# Reading a Binder's Interface on a HAD Family Phosphatase

## The surface the binder covers

What does a small protein find when it settles on this target? The target is a HAD family phosphatase from Bacteroidales, one of a large enzyme family that typically relies on a catalytic aspartate.

Target sequence: MESIKNIIFDLGGVVIDLDRSRAVKALSDLGITDAARLLGEYEQKGPFLKLETGEITTSQLFDTLMPMCRPGTSATDIRDAFEKFLVDLPAERLATIRELRERGFRVFVLSNTNPLMYNHWIEEKFRQEGATVNDYFDGIVVSFQERTCKPDLQIFLNLIKRYGLVPSQTIMLDDSEANCKAAMSVGLNARQIKKEGNDSFKSVCEYLLEKGPAK

The covered surface mixes characters. Leu157, Ile160 and Val186 offer a greasy patch, Lys161 adds a positive charge, and Pro167 and Ser168 form a loop beside it. Ser185 exposes backbone that can hydrogen-bond.

The binder is a 92-residue minibinder, and it begins as this parent, our name for the running best.

Starting binder: DDDDDDDRPLFIILDGNLRRFTADNDAEIEHEQEDGIVRVVIEAGGREFRFRFDEEQFIEFLEIVVQYFQNPDDSLDDLLDRIEDRFGIDLD

In silico complex, binder last:
Amino acid sequence: MESIKNIIFDLGGVVIDLDRSRAVKALSDLGITDAARLLGEYEQKGPFLKLETGEITTSQLFDTLMPMCRPGTSATDIRDAFEKFLVDLPAERLATIRELRERGFRVFVLSNTNPLMYNHWIEEKFRQEGATVNDYFDGIVVSFQERTCKPDLQIFLNLIKRYGLVPSQTIMLDDSEANCKAAMSVGLNARQIKKEGNDSFKSVCEYLLEKGPAK
Amino acid sequence: DDDDDDDRPLFIILDGNLRRFTADNDAEIEHEQEDGIVRVVIEAGGREFRFRFDEEQFIEFLEIVVQYFQNPDDSLDDLLDRIEDRFGIDLD
């Protein structure tokens, strides 16, 4: 088994705490009664999926959703409701990511996300220490910029090639079983992250810190 | 045997192996990695092609495969030609 030099982080469910039911409720309260079907734990559908893959813009998402909403609903209302999906980015996790880099790991993001959340809630949370999202990672690959998403093999190949990763020396931390399997199919190591226990963000990162980066 | 009109290839990953399932069902790609060497087998049209790649070559190979699946007009010969060109090999 190869030692690890590179760590790929998923954001939602790994670095960022999620609560799908908050978003479903908030969107439903605005009149988007199909929200439970459109927003899954790991898979989005319809206009949310199209936003996630870059097929539509944030403005086009609002144009699609606004007619479903109660009169007087603003684009900001829709954004805030959708962002209820995002609970918190604990400062402890940012500190852990910094420590992994200081120990000599290269760290990357591979995330299915959308420009609405990424450029607003997510960007703000990464700034909580006075830094930027780009200050924490050696590289960032997001689905809406790549025009494809996990578990499509193309997005893994994009990340590997762009940053010259050696797959056998790289581990992906992701809370989706399907994404972990796809990562392994291209030669990456993968660990499915759980909320607690030995497969939690904390436990897995402590293990990686204990082992240290491959030389 | 016959393709259904407008069917798209499906990538299914089973136990770390890449498999193609299409209406034509005439190509299957399997791989196994050991000691930094990836062994790839393509079975299609009653023919079998075997490759040995290092990890970098395997990533290049997968780029070719993804392009093949994304272009439904491409033939098996188109796939094999790209492999020959990229890796400097003769599959004849």
């Amino acid at each position: 088994m190869e030692s690890i030099k590179n760590i790929i982080f998923d954001l939602g469910g790994v670095v960022i705490d999620l609560d799908r039911s908050r978003a479903v409720k908030a969107l439903s309260d605005l009149g988007i009664t199909d929200a439970a079907r459109l927003l899954g734990e790991y898979e989005q559908k319809g206009p949310f999926l199209k936003l996630e893959t870059g097929e539509i813009t944030t403005s086009q998402l609002f144009d699609t959703l606004m007619p479903m909403c109660r009169p007087g609903t603003s684009a900001t209302d829709i954004r805030d409701a959708f962002e209820k999906f995002l609970v918190d980015l604990p400062a402890e996790r940012l500190a852990t990511i910094r420590e992994l880099r200081e120990r000599g790991f290269r760290v990357f993001v591979l995330s299915n996300t959308n420009p609405l959340m990424y450029n607003h809630w997510i960007e703000e949370k990464f700034r909580q220490e006075g830094a930027t999202v780009n200050d924490y990672f050696d590289g960032i690959v997001v689905s809406f910029q790549e025009r494809t998403c996990k578990p499509d093999l193309q997005i893994f190949l994009n990340l590997i090639k762009r940053y010259g990763l050696v797959p056998s020396q790289t581990i992906m931390l992701d809370d989706s079983e399907a994404n972990c399997k796809a990562a392994m199919s291209v030669g990456l190591n993968a660990r499915q992250i759980k909320k607690e226990g030995n497969d939690s963000f904390k436990s897995v990162c402590e293990y990686l810190l204990e082992k240290g980066p491959a030389k | 045997d016959d393709d259904d009109d407008d069917d798209r290839p499906l990538f299914i990953i089973l136990d770390g192996n890449l498999r193609r399932f299409t209406a034509d069902n005439d190509a299957e790609i399997e791989h196994e990695q050991e000691d930094g060497i990836v062994r790839v087998v393509i079975e299609a049209g009653g023919r079998e092609f075997r490759f040995r790649f290092d990890e970098e070559q395997f990533i290049e190979f997968l780029e070719i495969v993804v392009q093949y699946f994304q272009n439904p007009d491409d033939s098996l010969d188109d796939l094999l030609d790209r492999i020959e060109d990229r890796f400097g090999i003769d599959l004849d």

Its first helix does most of the work. Phe58, Ile59 and Leu62 cover the greasy patch, Glu63 forms a salt bridge with the target's Lys161, and Glu55 hydrogen-bonds to Ser168. On a strand, His31 reaches Ser185. Every structure and every verdict below is a model's output; nothing here has been measured at the bench.

## The first helix over the greasy patch

Is Leu62Phe, in the middle of the binder's helix, harmful or helpful? Harmful, the model predicts, and the parent stays. Leu62 packs against the target's Leu157 and Val186. Phe62 cannot be placed with confidence, so its contacts can't be read. Perhaps the larger aromatic ring fits poorly in a space that suits leucine.

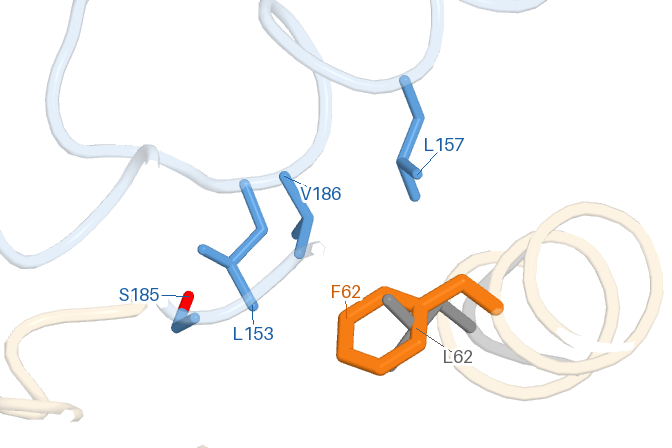
Close-up of Leu62Phe, with the old side chain gray, the new one orange, and the target's Leu153, Leu157, Ser185 and Val186 blue. Only one of the repeated predictions is pictured each time, with dashes for its possible hydrogen bonds; a bond that most other predictions lack is treated as absent in the text.

Is Phe58Tyr, one helical turn earlier, an upgrade over the parent for binding? Yes, a predicted upgrade, and this mutant becomes the parent. Phe58 rests on the target's Val186. Tyr58 keeps that contact and adds a side-chain hydrogen bond to the backbone of Ser185. The likely benefit is the hydroxyl, which gives a greasy residue a polar partner. The binder also shifts a little, bringing its Leu18 against Ser185.

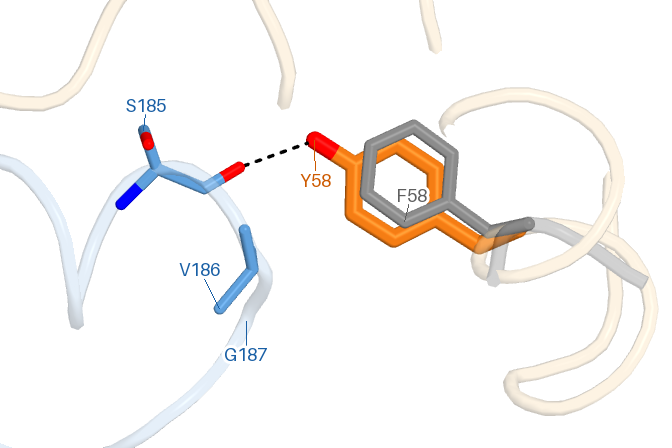
Close-up of Phe58Tyr beside the target's Ser185, Val186 and Gly187.

## Loop, strands and helix in combination

Suppose we need a binder at least as good as the parent. Does the mutant combining Gly16Asn in a loop, Leu18Phe on a strand and Glu63Thr on the helix clear that bar? Yes, it is predicted to match the parent, though not to replace it. Thr63 swaps the salt bridge with the target's Lys161 for a hydrogen bond. Phe18 loses leucine's contacts with Leu153 and Ser185, and Asn16 holds nothing steadily. Yet the binder shifts, and Asp15, Val66 and Gln70 pick up Leu153, Leu157 and Gln154 respectively. Perhaps these gains offset the losses, but the three substitutions can't be separated.

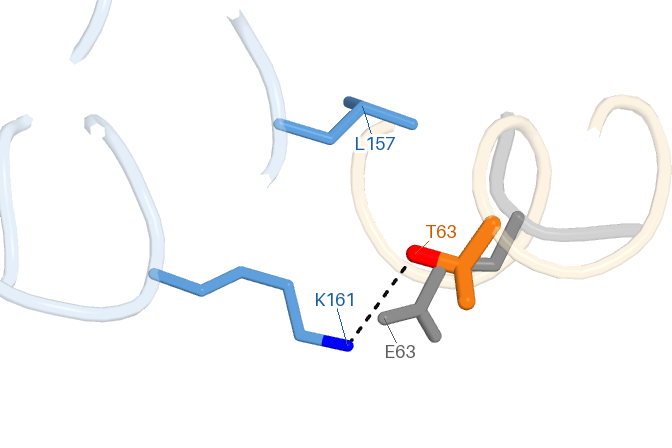
Close-up of Glu63Thr, with the target's Leu157 and Lys161.

In terms of binding, is the mutant carrying Arg20Phe, His31Phe and Gln70Lys an improvement or a regression? An improvement, by prediction, and it becomes the parent. His31 makes a side-chain hydrogen bond to the backbone of the target's Met184 and packs on Ser185; Phe31 gives up the bond and lies on Ser185 and Gly187. On the helix, Lys70 hydrogen-bonds to Gln154, which Gln70 only grazes. Residue 20 has no steady target contact either way. The longer, charged Lys70 may help, but the credit belongs to the set.

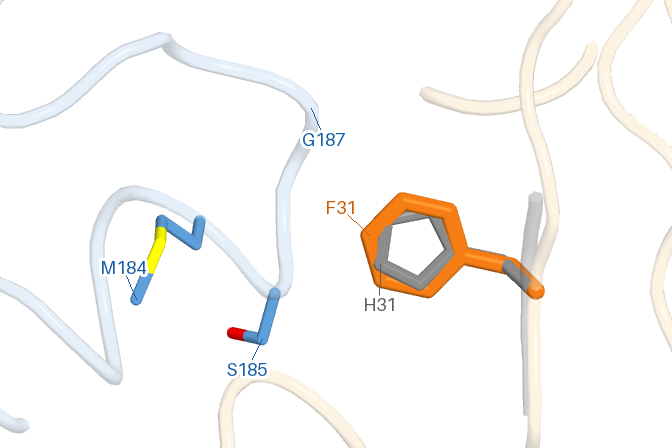
Close-up of His31Phe against the target's Met184, Ser185 and Gly187.

Do Gly16Asn, Gln33Ala and Ile59Val together undermine what the parent already does well? Yes, the model expects weaker binding, and the parent stays. Gly16 loses a backbone-to-backbone hydrogen bond with the target's Ser185, and Ala33 loses glutamine's bond to Ser168. Val59 still touches Ile160 and Lys161 but no longer Leu157 or Pro167. A new salt bridge from Lys70 to Asp152 does not make up the difference. The smaller side chains at 33 and 59 probably reach less of the target, though no single substitution can be blamed.

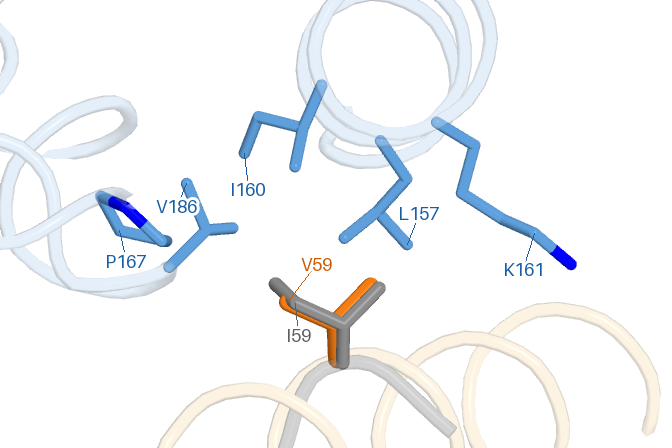
Close-up of Ile59Val among the target's Leu157, Ile160, Lys161, Pro167 and Val186.

## Strand positions 31 and 33

Is Gln33Phe, on the strand, harmful or helpful? Neither, according to the model, so the parent stays. Gln33 hydrogen-bonds to the target's Ser168, while Phe33 packs on Gly187 instead. A polar contact gives way to a greasy one, and the two seem to be worth about the same here.

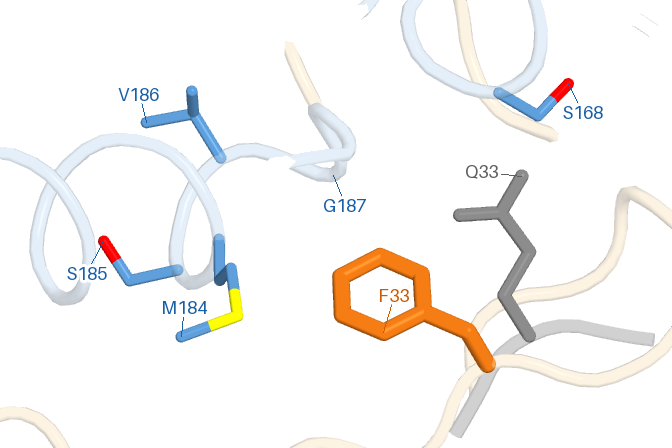
Close-up of Gln33Phe near the target's Ser168, Met184, Ser185, Val186 and Gly187.

Is Phe31His, which restores the starting residue, an upgrade over the parent? No, it's a predicted sideways move, and Phe31 remains. His31 regains its side-chain hydrogen bond to the backbone of Met184 and keeps Ser185, but leaves Gly187. Polarity and greasy contact appear to balance. The result also warns us against crediting Phe31 for the gain of the set it arrived with.

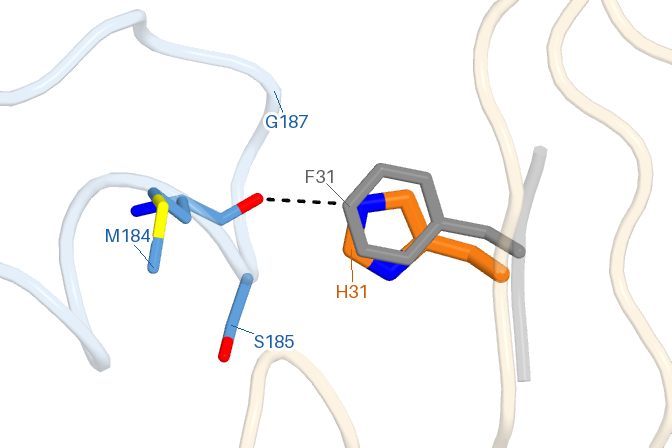
Close-up of Phe31His with the target's Met184, Ser185 and Gly187.

We again want a binder no worse than the parent. Does the Gln33Arg mutant qualify? Yes, it is predicted to draw level, and the parent stays. Arg33 packs on the target's Ser168 and Gly187, and its side chain hydrogen-bonds to Gly187's backbone. Nearby, Leu14 and the backbone of Gly16 gain contacts while Ile13 and Leu18 lose some. Arginine's length plausibly buys reach, but the model sees no net benefit.

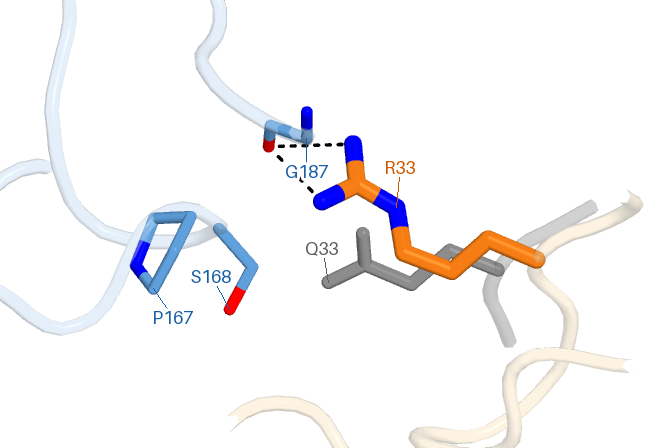
Close-up of Gln33Arg by the target's Pro167, Ser168 and Gly187.

## Position 55, facing Pro167 and Ser168

In terms of binding, is Glu55Lys, near the start of the helix, an improvement or a regression? A large regression, by prediction; the parent stays. Glu55 packs on the target's Pro167 and Ser168, and its side chain hydrogen-bonds to Ser168, including its backbone. Lys55 has no confidently modelled position. Replacing a negative charge with a positive one probably spoils this polar contact.

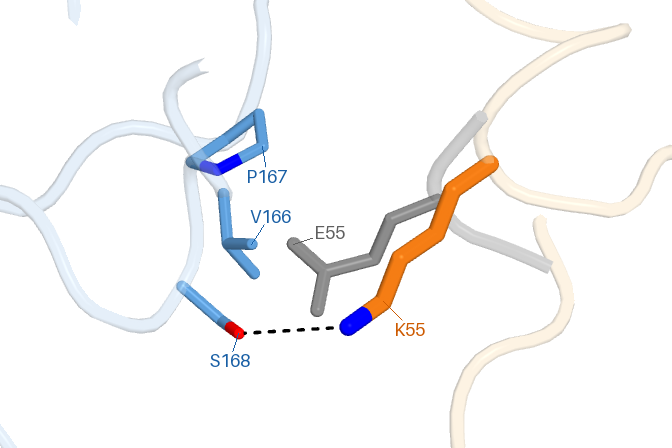
Close-up of Glu55Lys facing the target's Val166, Pro167 and Ser168.

## Strand 18, the neighboring loop and the tail

Does Leu18Ile undermine what the parent already does well? No, it is predicted to build on it, and the mutant becomes the parent. Oddly, Ile18 touches the target's Leu153 and Ser185 more lightly than Leu18 does. Around it, Leu14 now packs on Leu153 and Ala182, and Gly16's backbone bonds to Ser185, while Ile13 leaves Lys181 and Ala182. The lighter contact may let the neighbors settle better, but the contacts don't prove it.

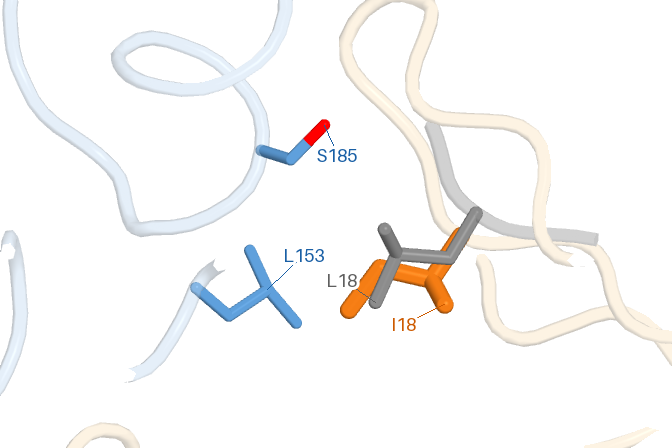
Close-up of Leu18Ile with the target's Leu153 and Ser185.

Is Asp7Asn, in the binder's flexible-looking acidic tail, harmful or helpful? Helpful, the model predicts, and it is carried forward. Neither Asp7 nor Asn7 has a steady contact with the target. The substitution removes a negative charge, but the contacts offer no explanation for the gain.

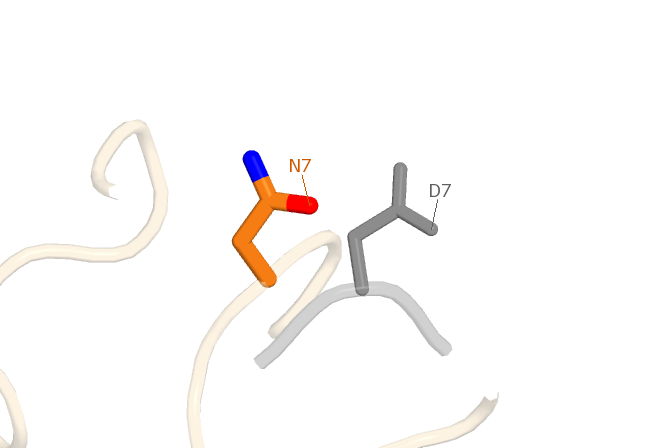
Close-up of Asp7Asn, with no target residue close enough to be drawn.

Is the mutant with Gly16Lys, Phe31Arg and Ile59Phe an upgrade for binding? No, it's a steep predicted downgrade, and the parent stays. Gly16 loses its backbone hydrogen bonds to the target's Lys181 and Ser185, and Lys16 packs on Met184 instead. Arg31 bonds to Met184's backbone but gives up Gly187. Phe59 loses Pro167, and Leu14 lets go of Leu153 and Ala182. A bulky residue at 16 may push the loop away, though the three substitutions remain entangled.

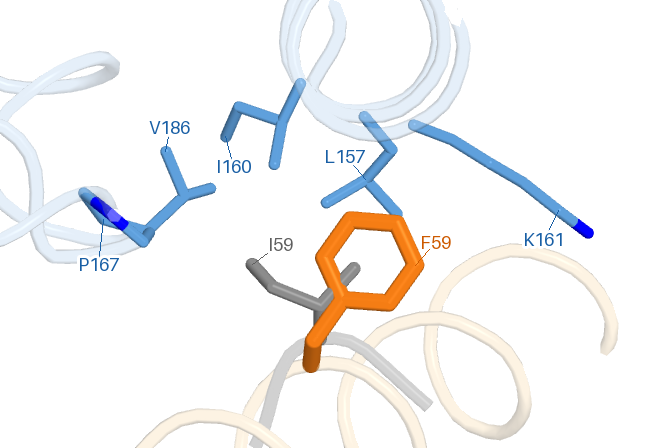
Close-up of Ile59Phe among the target's Leu157, Ile160, Lys161, Pro167 and Val186.

Does Asp1Ser, at the very tip of the tail, give a binder at least as good as the parent? Yes, a predicted match, and the parent stays. Neither residue steadily touches the target, which fits the lack of any clear effect.

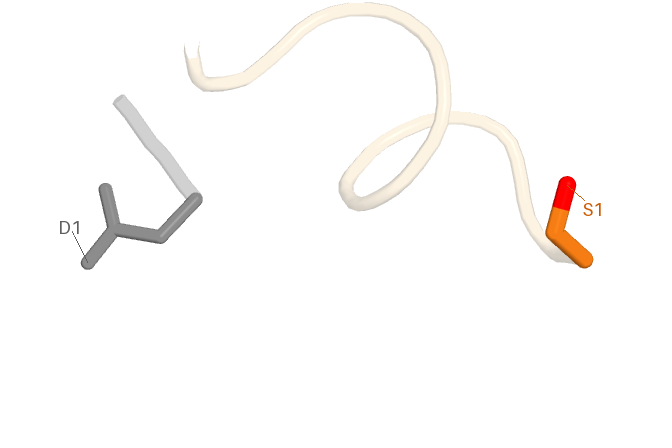
Close-up of Asp1Ser, the old binder laid onto the new pose, with no target residue close enough to be drawn.

Is the Ile18Trp mutant an improvement or a regression? A severe regression, by prediction, so Ile18 remains. Trp18 packs on the target's Ser185, yet Leu14 loses Leu153 and Gly16 loses its backbone bonds to Lys181 and Ser185. The likely trouble is size: the large ring gains one contact while its neighbors lose several.

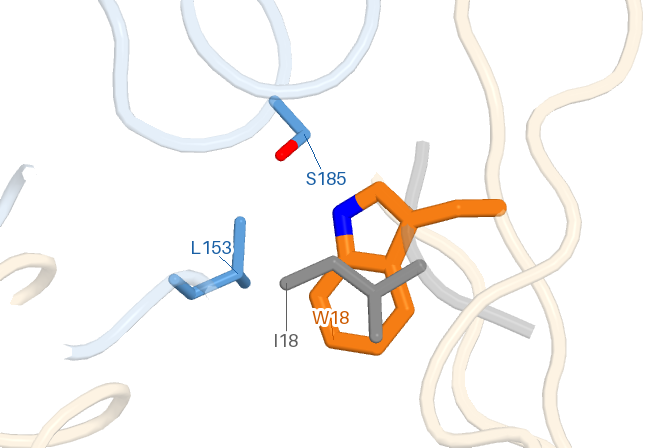
Close-up of Ile18Trp with the target's Leu153 and Ser185.

Do Asn17Ile in the loop, Glu84Arg on the second helix and Ile89Val near the end undermine the parent's strengths? Yes, the model expects a loss, and the parent stays. Asn17's backbone hydrogen bond to the target's Ser185 disappears, as does Gly16's to Lys181. The binder shifts, with Ile13 taking over Ala182 from Leu14. Residues 84 and 89 make no steady contact before or after. Swapping polar Asn17 for a greasy residue may disturb the loop, but the set doesn't isolate it.

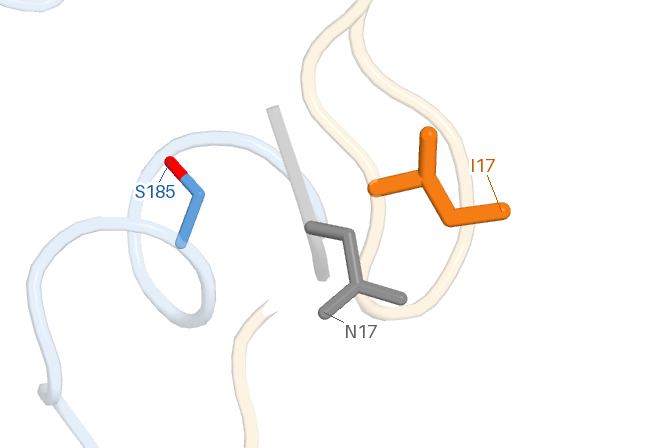
Close-up of Asn17Ile beside the target's Ser185.

## Position 55 again

Is Glu55Pro harmful or helpful? Very harmful, the model predicts, and Glu55 stays. Pro55 keeps none of glutamate's contacts with the target's Pro167 and Ser168. Its side chain has no polar group to replace the lost hydrogen bonds, the simplest explanation for the drop.

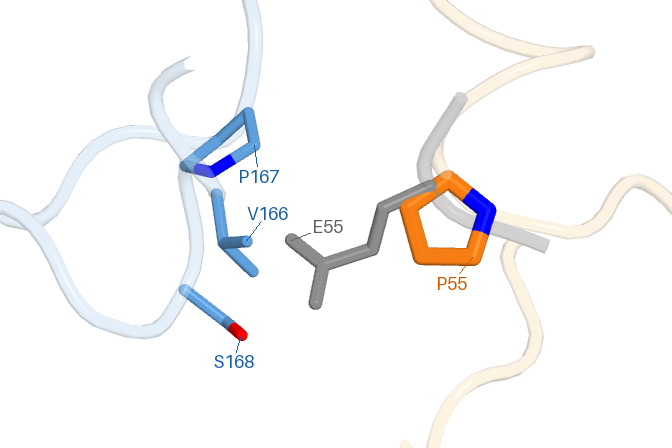
Close-up of Glu55Pro facing the target's Val166, Pro167 and Ser168.

The overall best is therefore the parent carrying Asp7Asn, Leu18Ile, Arg20Phe, His31Phe, Phe58Tyr and Gln70Lys. It is predicted to bind far better than the starting design, through a confidently modelled interface.

Final binder: DDDDDDNRPLFIILDGNIRFFTADNDAEIEFEQEDGIVRVVIEAGGREFRFRFDEEQYIEFLEIVVQYFKNPDDSLDDLLDRIEDRFGIDLD

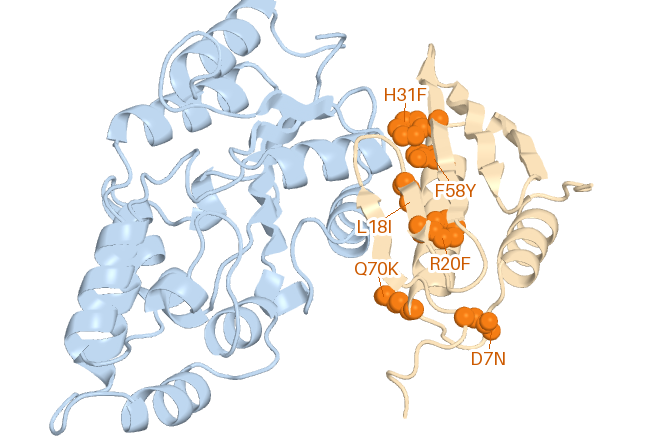
The whole final complex, target pale blue and binder pale orange, with side chains that differ from the start as orange spheres.

## What this target wants from a binder

What do the predictions favor? Above all, a helix that meets the target's greasy patch and its polar edge together. Position 55 needs glutamate for Ser168; lysine and proline each fail badly alone. Position 58 favors tyrosine, greasy enough for Val186 and polar enough for Ser185's backbone. Position 62 favors leucine over phenylalanine. Isoleucine suits 59, though valine and phenylalanine were tried there only in sets. Glu63 pairs sensibly with Lys161, but threonine held level in a set, so the salt bridge may not be essential. Lys70 reaches Gln154, its own share of the gain unknown.

Beside the helix, position 18 wants a compact greasy residue: isoleucine beats leucine, and tryptophan is far too much. Gly16 and Asn17 offer backbone hydrogen bonds worth protecting, although their replacements came only in sets, with mixed results at 16. Position 31 accepts phenylalanine or histidine, and 33 tolerates glutamine, phenylalanine or arginine.

What should be avoided? Losing the negative charge at 55, and adding bulk at 18 or 62. The tail is a reminder of what contacts can't tell us: Asp7Asn is predicted to help without touching the target at all.